# Tuning an antibody Fv against a Sphingobium protein

The target is a gamma-glutamylcyclotransferase AIG2-like domain-containing protein from Sphingobium.

Target sequence: MNSPFRLFTYGQLMPGGTGYQTLGLEHRTRHLGPDRVAGRLYHLGDYPGLITGAHGIVQGEVLEFEEPGLIEEIDLYELYDPENPVGSEYRRIEVDLLDSPRRVWTYEYNRTVRDRPIIATGNWRMR

Starting Fv, with each chain numbered sequentially: VH: EVQLVQSGAEVKKPGSSVKVSCKASGGTFSVLIISWVRQAPGQGLEWMGVISSYIGAADYAQKFQGRVTITADESTSTAYMELSSLRSEDTAVYYCARPKTPKSIFALAYWGQGTLVTVSS VL: NFMLTQPHSVSESPGKTVTISCTRSSGSIGSNDVQWYQQRPGSAPTTVIYRDSERPSGVPDRFSGSIDSSSNSASLTISGLKTEDEADYYCQSQDEYLNVAVFGGGTKLTVL

The predicted pose of the binder on its target:
């Protein structure tokens, strides 16, 4: 009787994205719909990075799942090691959704963005 | 260290099939993601397809749809490429390749040694 | 799909600098990462640039990659050319929606 994970996705893990396809998330998750978080979205190449904070809005999609072990598979995909969060490229953190009264998980980028372009739309699909 | 070791060279007749193996060892992530690239003599590199062992499904270049089947056996860390209805223009070196990270599956960091397939009558 | 177009061949003298272009036919070159591979005769390809401009460990810093949005192209630049740089060079990118890779036609670099 485990509580479901809810995950705000904003890049490769969004429905139709490369990570979503690679992890087979269509058949392993329930799509709760679009939502937004406070932060900025950066262009890192084939994938974006989220930095949470007051100076922007990032658009994304919320996924829900209960499958045991799936969160560990997603952590590995996102290069997050819960035993070494400081050394990880992304960290799994909790965020407040802007369009619903929910607090959910997301992956915040954990490297410098100093020389990376901002995605001005806050929307990976409109980058 | 990541290594990709492919099966040996093959000589085939037109109309037959070939199945090339690629055994992966090492690496930093658990999912087997393997791409296949071929190169005819004196020609450039040509993408054939990719498999991810998460769902066992492959994506193929349009040119090879219907003739190529890419599969994976996660228990042995081995990917396979089977090309059917062989023609002389299928004579090529066939490479397998693997990304360094699942976030960039098309950035081919590690390459197998290549497998020469010769199609002749 | 899109195509990646490279010059068929380039040549330059030892110690000089060469630039190999890679032009994308449709969609933005900046939408997807560009890789560059070196292939010496009789050998498997090796990666010299990934993610547009990053070098794998062991690749000399005289190899550099760049993107030019105005010409919709990527470039591989090799400075301080050495005779061992003589090889075929391929650019590669991907179509994320079709989940496929696309190679350029290749460029033969001759060092004279």
């Amino acid at each position: 009787m485990n509580s479901p994970f809810r995950l705000f996705t904003y890049g490769q893990l969004m429905p139709g994205g490369t990570g979503y396809q690679t992890l087979g998330l269509e058949h392993r998750t329930r799509h709760l719909g679009p939502d937004r978080v406070a932060g900025r979205l950066y262009h890192l190449g084939d994938y974006p990075g989220l930095i949470t904070g007051a100076h922007g809005i990032v658009q994304g999609e919320v996924l829900e799942f209960e499958e045991p072990g799936l969160i560990e598979e997603i952590d590995l995909y996102e290069l997050y090691d819960p035993e070494n969060p400081v050394g990880s490229e992304y960290r799994r953190i909790e965020v407040d959704l802007l369009d619903s009264p929910r607090r959910v998980w997301t992956y915040e980028y954990n490297r410098t963005v100093r020389d990376r372009p901002i995605i001005a739309t806050g929307n990976w699909r409109m980058r | 260290e990541v290594q990709l070791v492919q099966s040996g060279a093959e000589v085939k007749k037109p109309g037959s099939s070939v199945k090339v193996s690629c055994k992966a060892s090492g690496g930093t992530f658990s999912v087997l993601i393997i791409s296949w690239v071929r190169q005819a003599p004196g020609q450039g590199l040509e993408w054939m397809g990719v498999i991810s062992s998460y769902i066992g499904a492959a994506d193929y270049a349009q040119k090879f749809q219907g003739r190529v089947t890419i599969t994976a056996d996660e228990s042995t860390s081995t990917a396979y490429m089977e090309l059917s209805s062989l023609r002389s223009e299928d004579t090529a070196v066939y490479y397998c390749a693997r990304p360094k990270t699942p976030k960039s599956i098309f950035a081919l960091a590690y390459w197998g040694q290549g497998t020469l397939v010769t199609v002749s009558s | 799909n899109f195509m990646l177009t490279q010059p068929h061949s380039v040549s330059e003298s030892p110690g000089k600098t060469v630039t190999i272009s890679c032009t994308r036919s449709s969609g933005s070159i900046g939408s997807n990462d560009v890789q560059w591979y070196q292939q010496r005769p009789g050998s498997a390809p090796t990666t010299v640039i990934y993610r547009d401009s990053e070098r794998p460990s062991g690749v000399p810093d005289r190899f550099s990659g760049s993107i030019d949005s105005s010409s919709n192209s990527a470039s591989l630049t090799i400075s301080g050319l050495k005779t061992e740089d003589e090889a075929d060079y391929y650019c590669q990118s991907q179509d994320e929606y079709l989940n496929v890779a696309v190679f350029g036609g290749g460029t033969k670099l001759t060092v004279l």

All the structures and binding changes here are a computational model's predictions, not experimental observations.

## The heavy-chain and light-chain loops

Step 1 combines heavy-chain Ile55Asn, Thr101Leu and Ser104Phe with light-chain Arg51Tyr, and the predicted complex is less stable. The three heavy-chain residues originally only graze the target, whereas light-chain Arg51 hydrogen bonds to the target's Tyr47 and Leu44 backbone. Losing that arginine is a plausible cause, but the variant has no reliable pose and the four mutations cannot be separated. The starting Fv remains the working design.

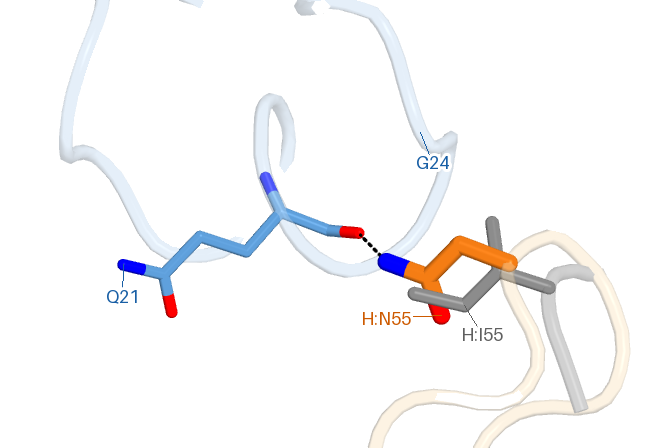
Heavy-chain Ile55Asn beside target Gln21 and Gly24, with the old side chain gray, the new one orange and target residues blue. Each close-up shows one of several predicted models, with close polar atoms joined by dashes; the description keeps to bonds found in a majority of the models.

In step 2, heavy-chain Val31Asn and Ala57Asn plus light-chain Gly30Arg and Gln94Arg make for a better predicted binder. Heavy-chain Asn31 now brushes target Thr22, while heavy-chain position 57 still has no lasting contact. Light-chain Arg30 rests against target Pro117, despite the nearby positive charge of target Arg116, and light-chain Arg94 gives up the glutamine's hydrogen bond to target Asp46.

The pose also shifts. Light-chain Asn32 gains a hydrogen bond to target Asp46, and light-chain Arg51 trades its bond to target Leu44 for a salt bridge with target Glu89. Heavy-chain Ile105 leaves target Thr18, and light-chain Ser31 loses its backbone bond to target Arg127. The new polar pairings may outweigh the losses, though no single mutation can take the credit. All four enter the working design.

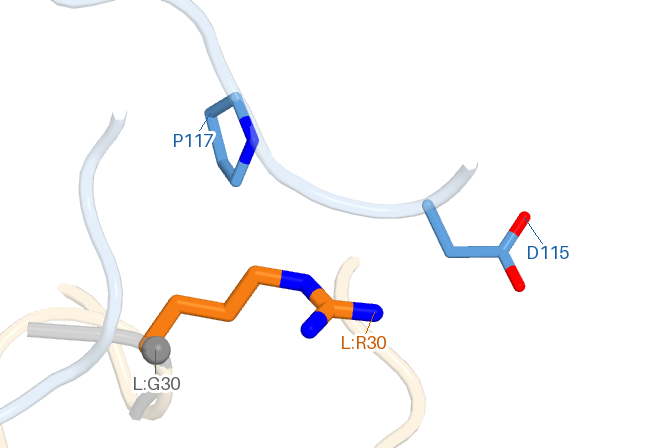
Light-chain Gly30Arg near target Asp115 and Pro117, with the old binder overlaid on the new pose.

Step 3, light-chain Asn99Ser, is predicted to weaken binding sharply. The asparagine only skims target Thr18, yet with serine the model cannot place the Fv convincingly. So slight a contact does not explain so large a loss. The asparagine stays.

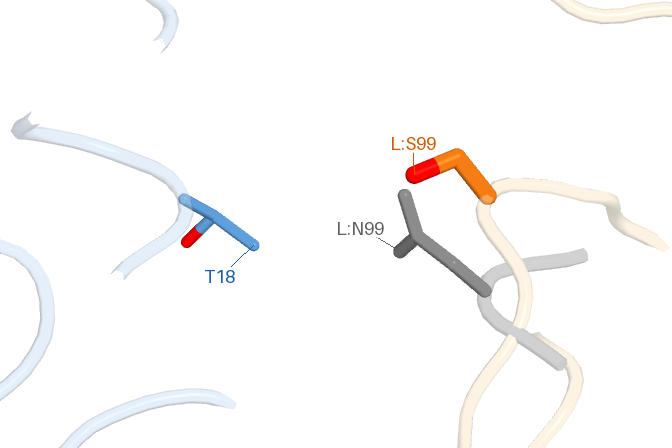
Light-chain Asn99Ser beside target Thr18.

## CDR-H3 and CDR-L1

Step 4 brings heavy-chain Ser52Ala, Pro102Asn and Ser104Phe together with light-chain Asn32Gly, and the complex is likely far looser than with the working design. Heavy-chain Pro102 had been lying against target Tyr77, and light-chain Asn32 bonding to target Asp46, while both serines made only glancing contact. Losing either interaction could hurt, as could the bulk of phenylalanine, but there is no dependable pose to inspect. None is kept.

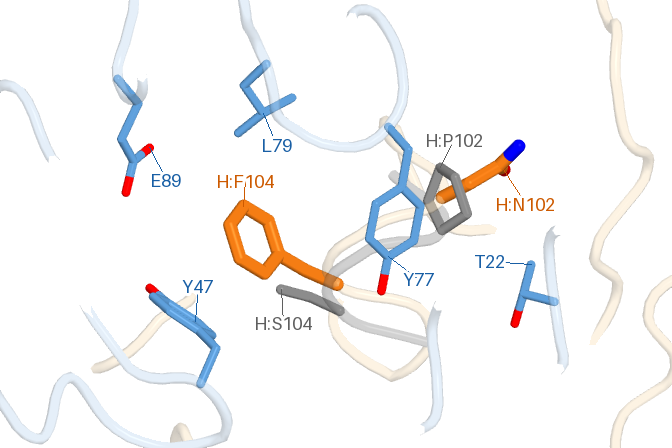
Heavy-chain Ser104Phe and Pro102Asn among target Thr22, Tyr47, Tyr77, Leu79 and Glu89.

Following heavy-chain Lys103Ser in step 5, the modelled complex is much less stable. This lysine nestles among the target's Tyr47, Tyr77, Leu79 and Tyr90, forms a salt bridge with target Glu78 and bonds through its backbone to target Gln12. Lysine suits such a site because its hydrocarbon stretch can lie against nonpolar groups while its charged tip meets the acid. Serine offers neither reach nor charge, which probably explains why no clear pose emerges. The lysine is retained.

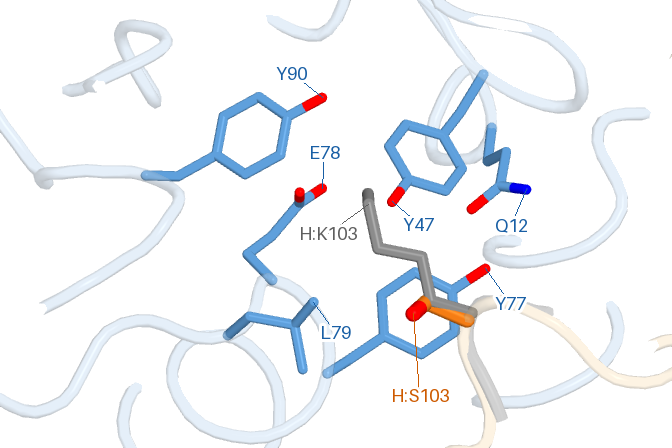
Heavy-chain Lys103Ser among target Gln12, Tyr47, Tyr77, Glu78, Leu79 and Tyr90.

In step 6, light-chain Asn32Arg makes for a far worse predicted binder. The asparagine hydrogen bonds to target Asp46, so arginine might seem to offer a salt bridge, but the variant finds no convincing placement. The site may need a short polar group at the right distance more than an opposite charge. The mutation is dropped.

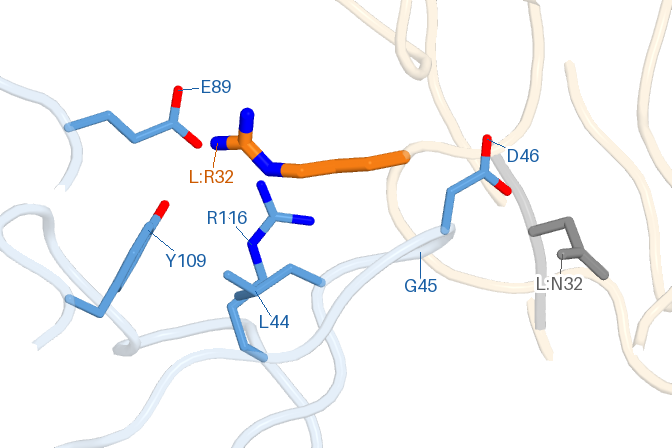
Light-chain Asn32Arg near target Leu44, Gly45, Asp46, Glu89, Tyr109 and Arg116.

Step 7, heavy-chain Lys103Met with light-chain Ser31Leu, Arg51Ile and Arg94Asn, is predicted to weaken binding greatly. Light-chain Ser31 and Arg94 make only faint contacts, but the other two mutations remove the charges that pair with target Glu78 and Glu89. Methionine keeps much of lysine's shape, which hints that shape is not enough. With four changes and no trustworthy pose, that remains a guess. The working design stands.

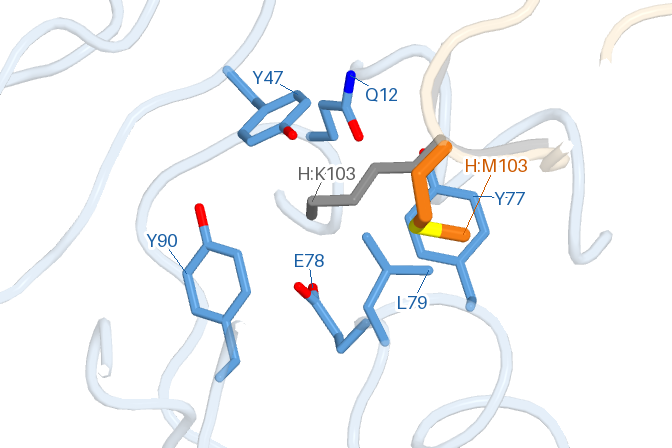
Heavy-chain Lys103Met among target Gln12, Tyr47, Tyr77, Glu78, Leu79 and Tyr90.

With light-chain Ser31Arg in step 8, the complex is likely looser than with the working design. The serine sits lightly against target His43, Gly45 and Asp46, whereas the arginine lies against target Arg127, bringing two positive charges together. Light-chain Glu96 loses its salt bridge to that same residue, and light-chain Asn32 loses its bond to target Asp46. The added contact apparently costs more than it provides, so serine stays.

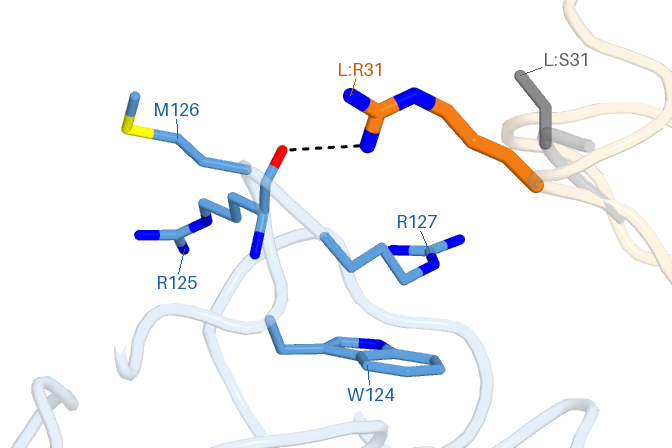
Light-chain Ser31Arg near target Trp124, Arg125, Met126 and Arg127, with the old binder overlaid on the new pose.

## CDR-H1 and CDR-H3

Following heavy-chain Ser30Lys in step 9, the computed complex is more stable. The serine has no persistent contact, but lysine is long enough to form a salt bridge with target Glu73. The gain probably comes from reaching an unused acid without disturbing existing contacts. The mutation joins the working design.

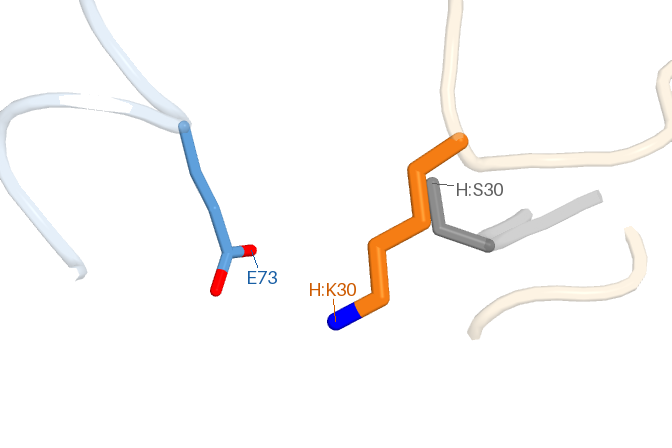
Heavy-chain Ser30Lys beside target Glu73.

In step 10, heavy-chain Pro102Lys makes for a much worse binder in the model. Proline presents a compact nonpolar ring to target Tyr77, and the lysine variant has no reliable pose. A long, charged side chain may be a poor match for this patch. Proline stays.

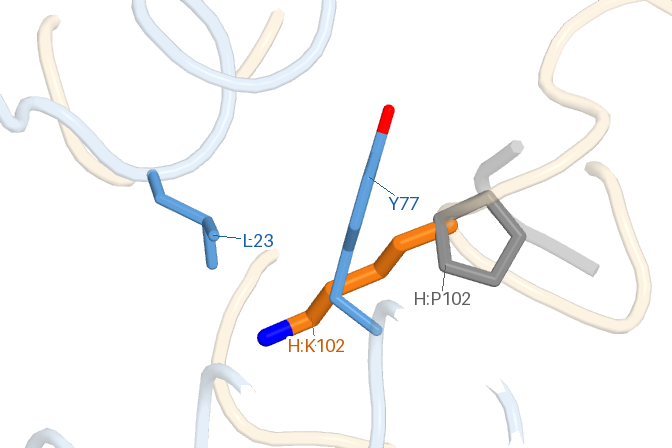
Heavy-chain Pro102Lys near target Leu23 and Tyr77.

Step 11, heavy-chain Ser104Ala, is predicted to weaken binding severely. The serine just brushes target Asp46 and Tyr47, and alanine loses even that. Meanwhile, heavy-chain Phe29 settles against target Leu76 and light-chain Arg51 against target Tyr47. These contacts do not account for the loss, although the hydroxyl might help shape the loop. The mutation is discarded.

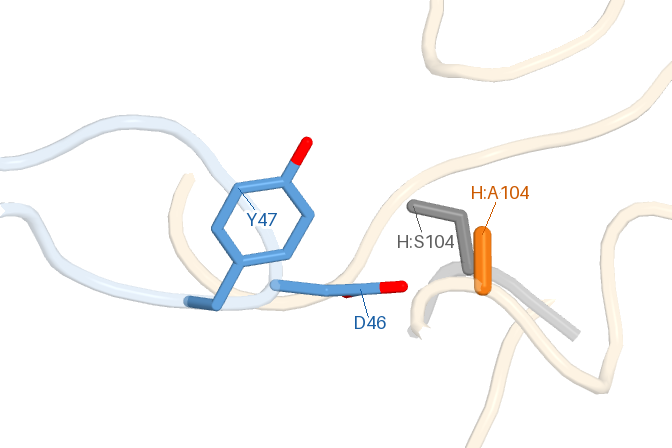
Heavy-chain Ser104Ala beside target Asp46 and Tyr47.

With heavy-chain Pro102Arg in step 12, the complex is likely far looser than with the working design. Again a long, positive side chain replaces the ring that meets target Tyr77, and again the placement becomes uncertain. Either the charge or the loss of proline's rigidity could be responsible. The working design is unchanged.

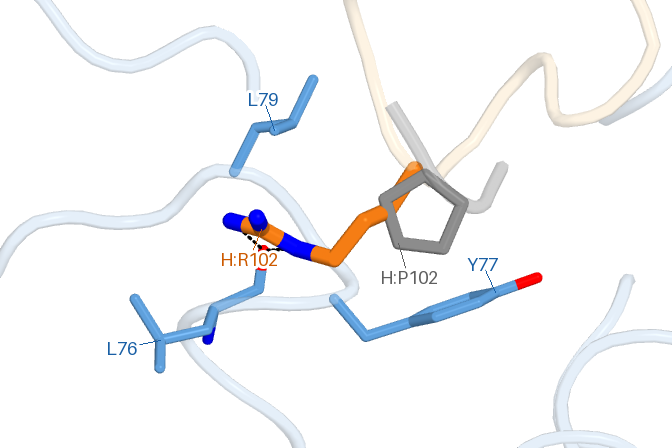
Heavy-chain Pro102Arg near target Leu76, Tyr77 and Leu79.

Following heavy-chain Pro102Leu in step 13, the predicted complex is about equally stable. Leucine preserves the contact with target Tyr77. Heavy-chain Thr101 gains packing against target Leu79 and light-chain Arg94 a hydrogen bond to target Thr18, while heavy-chain Lys103 loses its backbone bond to target Gln12. Since leucine is tolerated where lysine and arginine are not, nonpolar character seems to matter more than the proline ring itself. With no clear gain, the working design keeps proline.

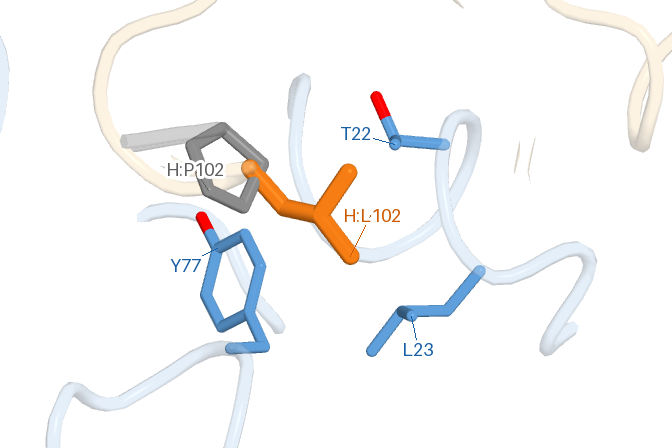
Heavy-chain Pro102Leu near target Thr22, Leu23 and Tyr77.

In step 14, heavy-chain Tyr54Gln and Lys103Ala plus light-chain Ser31Lys and Arg51Tyr make for a far worse predicted binder. Heavy-chain Tyr54 had been leaning on target Leu23 and Arg28 and hydrogen bonding to the latter. The set also removes the salt bridges to target Glu78 and Glu89, and puts a positive charge where step 8 did. Any of these could contribute, and no credible pose is available to distinguish them. All four are dropped.

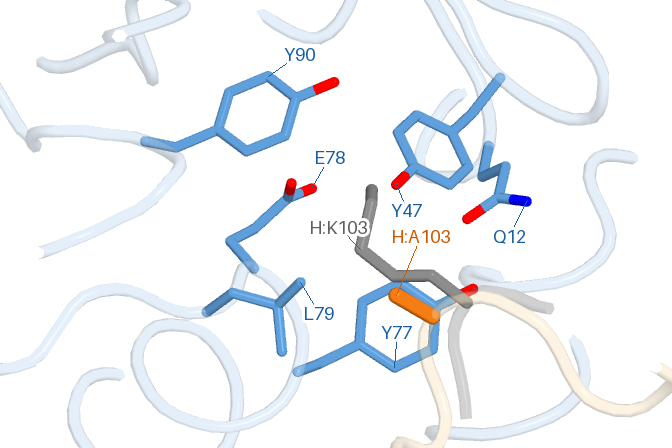
Heavy-chain Lys103Ala among target Gln12, Tyr47, Tyr77, Glu78, Leu79 and Tyr90.

Step 15, heavy-chain Lys103Val, is predicted to weaken binding drastically. Valine is nonpolar, which might suit the target's surrounding tyrosines, but it is short, branched and unable to pair with target Glu78. As with serine, the model finds no firm placement, suggesting that the site needs length, charge or both. Lysine stays.

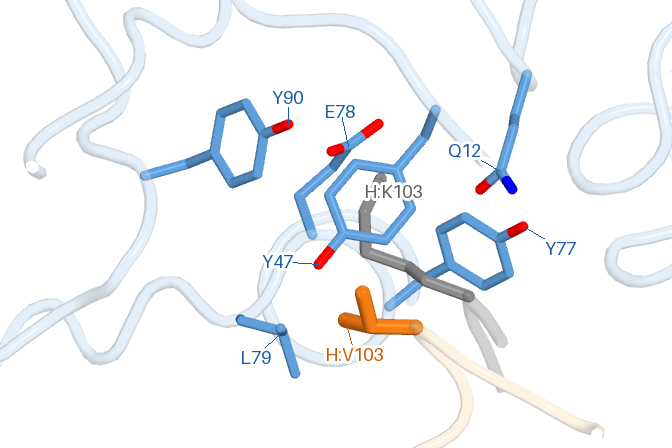
Heavy-chain Lys103Val among target Gln12, Tyr47, Tyr77, Glu78, Leu79 and Tyr90.

## The heavy-chain loops around target Thr22

With heavy-chain Ser52Asp in step 16, the complex is likely tighter than with the working design. The serine only grazes target Thr22, whereas aspartate reaches slightly farther and accepts a hydrogen bond from it. Heavy-chain Asn31 also gains a bond to that threonine and heavy-chain Ile55 closes against it, though heavy-chain Tyr54 leaves target Leu23. The benefit plausibly comes from several residues converging on one spot of the target helix. The mutation is carried forward.

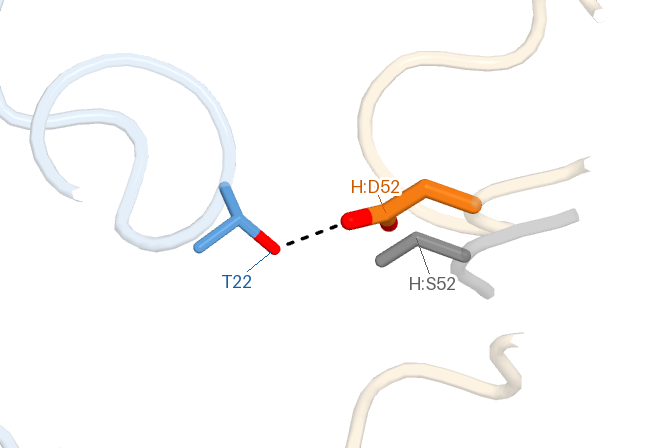
Heavy-chain Ser52Asp beside target Thr22.

Following heavy-chain Phe29Tyr, Asn31Val, Ile55Leu and Ala109Gly in step 17, the modelled complex is far less stable. Valine cannot reproduce the asparagine's side-chain hydrogen bonding to target Thr22, and leucine changes the shape that fits against target Gln21 and Thr22. The phenylalanine had only skimmed target Leu76, and the alanine had no regular contact. Disruption around the threonine is a reasonable suspect, but the pose is unresolved and none of these mutations is tested alone. None is kept.

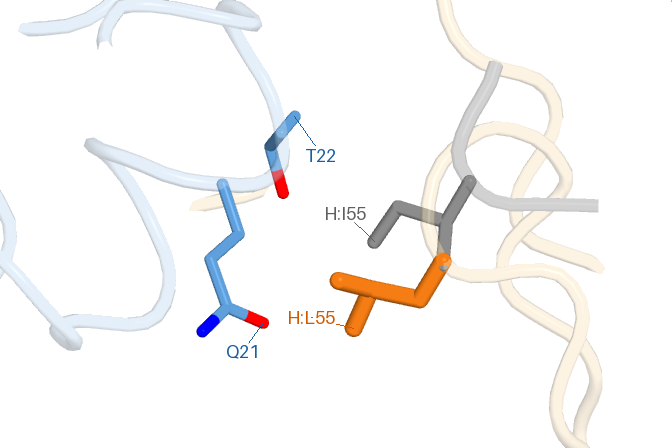
Heavy-chain Ile55Leu beside target Gln21 and Thr22.

## The interface as a whole

The best design is the one from step 16, predicted to bind far better than the start. It carries heavy-chain Ser30Lys, Val31Asn, Ser52Asp and Ala57Asn, with light-chain Gly30Arg and Gln94Arg, and its interface is modelled with confidence.

Final sequence: VH: EVQLVQSGAEVKKPGSSVKVSCKASGGTFKNLIISWVRQAPGQGLEWMGVIDSYIGNADYAQKFQGRVTITADESTSTAYMELSSLRSEDTAVYYCARPKTPKSIFALAYWGQGTLVTVSS VL: NFMLTQPHSVSESPGKTVTISCTRSSGSIRSNDVQWYQQRPGSAPTTVIYRDSERPSGVPDRFSGSIDSSSNSASLTISGLKTEDEADYYCQSRDEYLNVAVFGGGTKLTVL

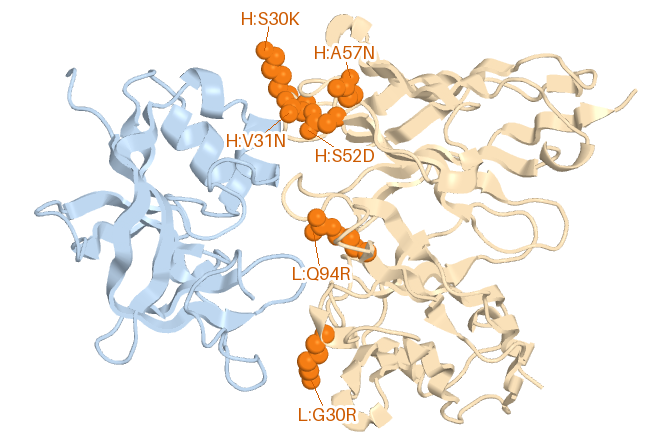
The whole final complex, with the target pale blue, the binder pale orange and side chains that differ from the start as orange spheres.

The predictions favor a binder anchored by heavy-chain Lys103, whose long side chain lies among the target's tyrosines and Leu79 and pairs with target Glu78. Beside it, they favor a nonpolar residue, proline or leucine, at heavy-chain 102 against target Tyr77. Target Thr22 is best served by short hydrogen-bonding partners, heavy-chain Asn31 and Asp52, with heavy-chain Ile55 supplying nonpolar contact. Lysine is also favored at heavy-chain 30, although its salt bridge to target Glu73 is not among the final model's main contacts.

On the other side, the predictions favor light-chain Asn32 and Asp33 hydrogen bonding to target Asp46, and light-chain Arg51 engaging target Tyr47 and Glu89. Two acids, light-chain Asp52 and Glu96, pair with target Arg116 and Arg127 respectively.

The changes they disfavor are shortening and neutralizing heavy-chain Lys103, and placing long, positive side chains at heavy-chain 102 or light-chain 31 and 32. They also favor leaving heavy-chain Ser104 and light-chain Asn99 alone: both hardly contact the target, yet even a modest substitution at either carries a large predicted cost.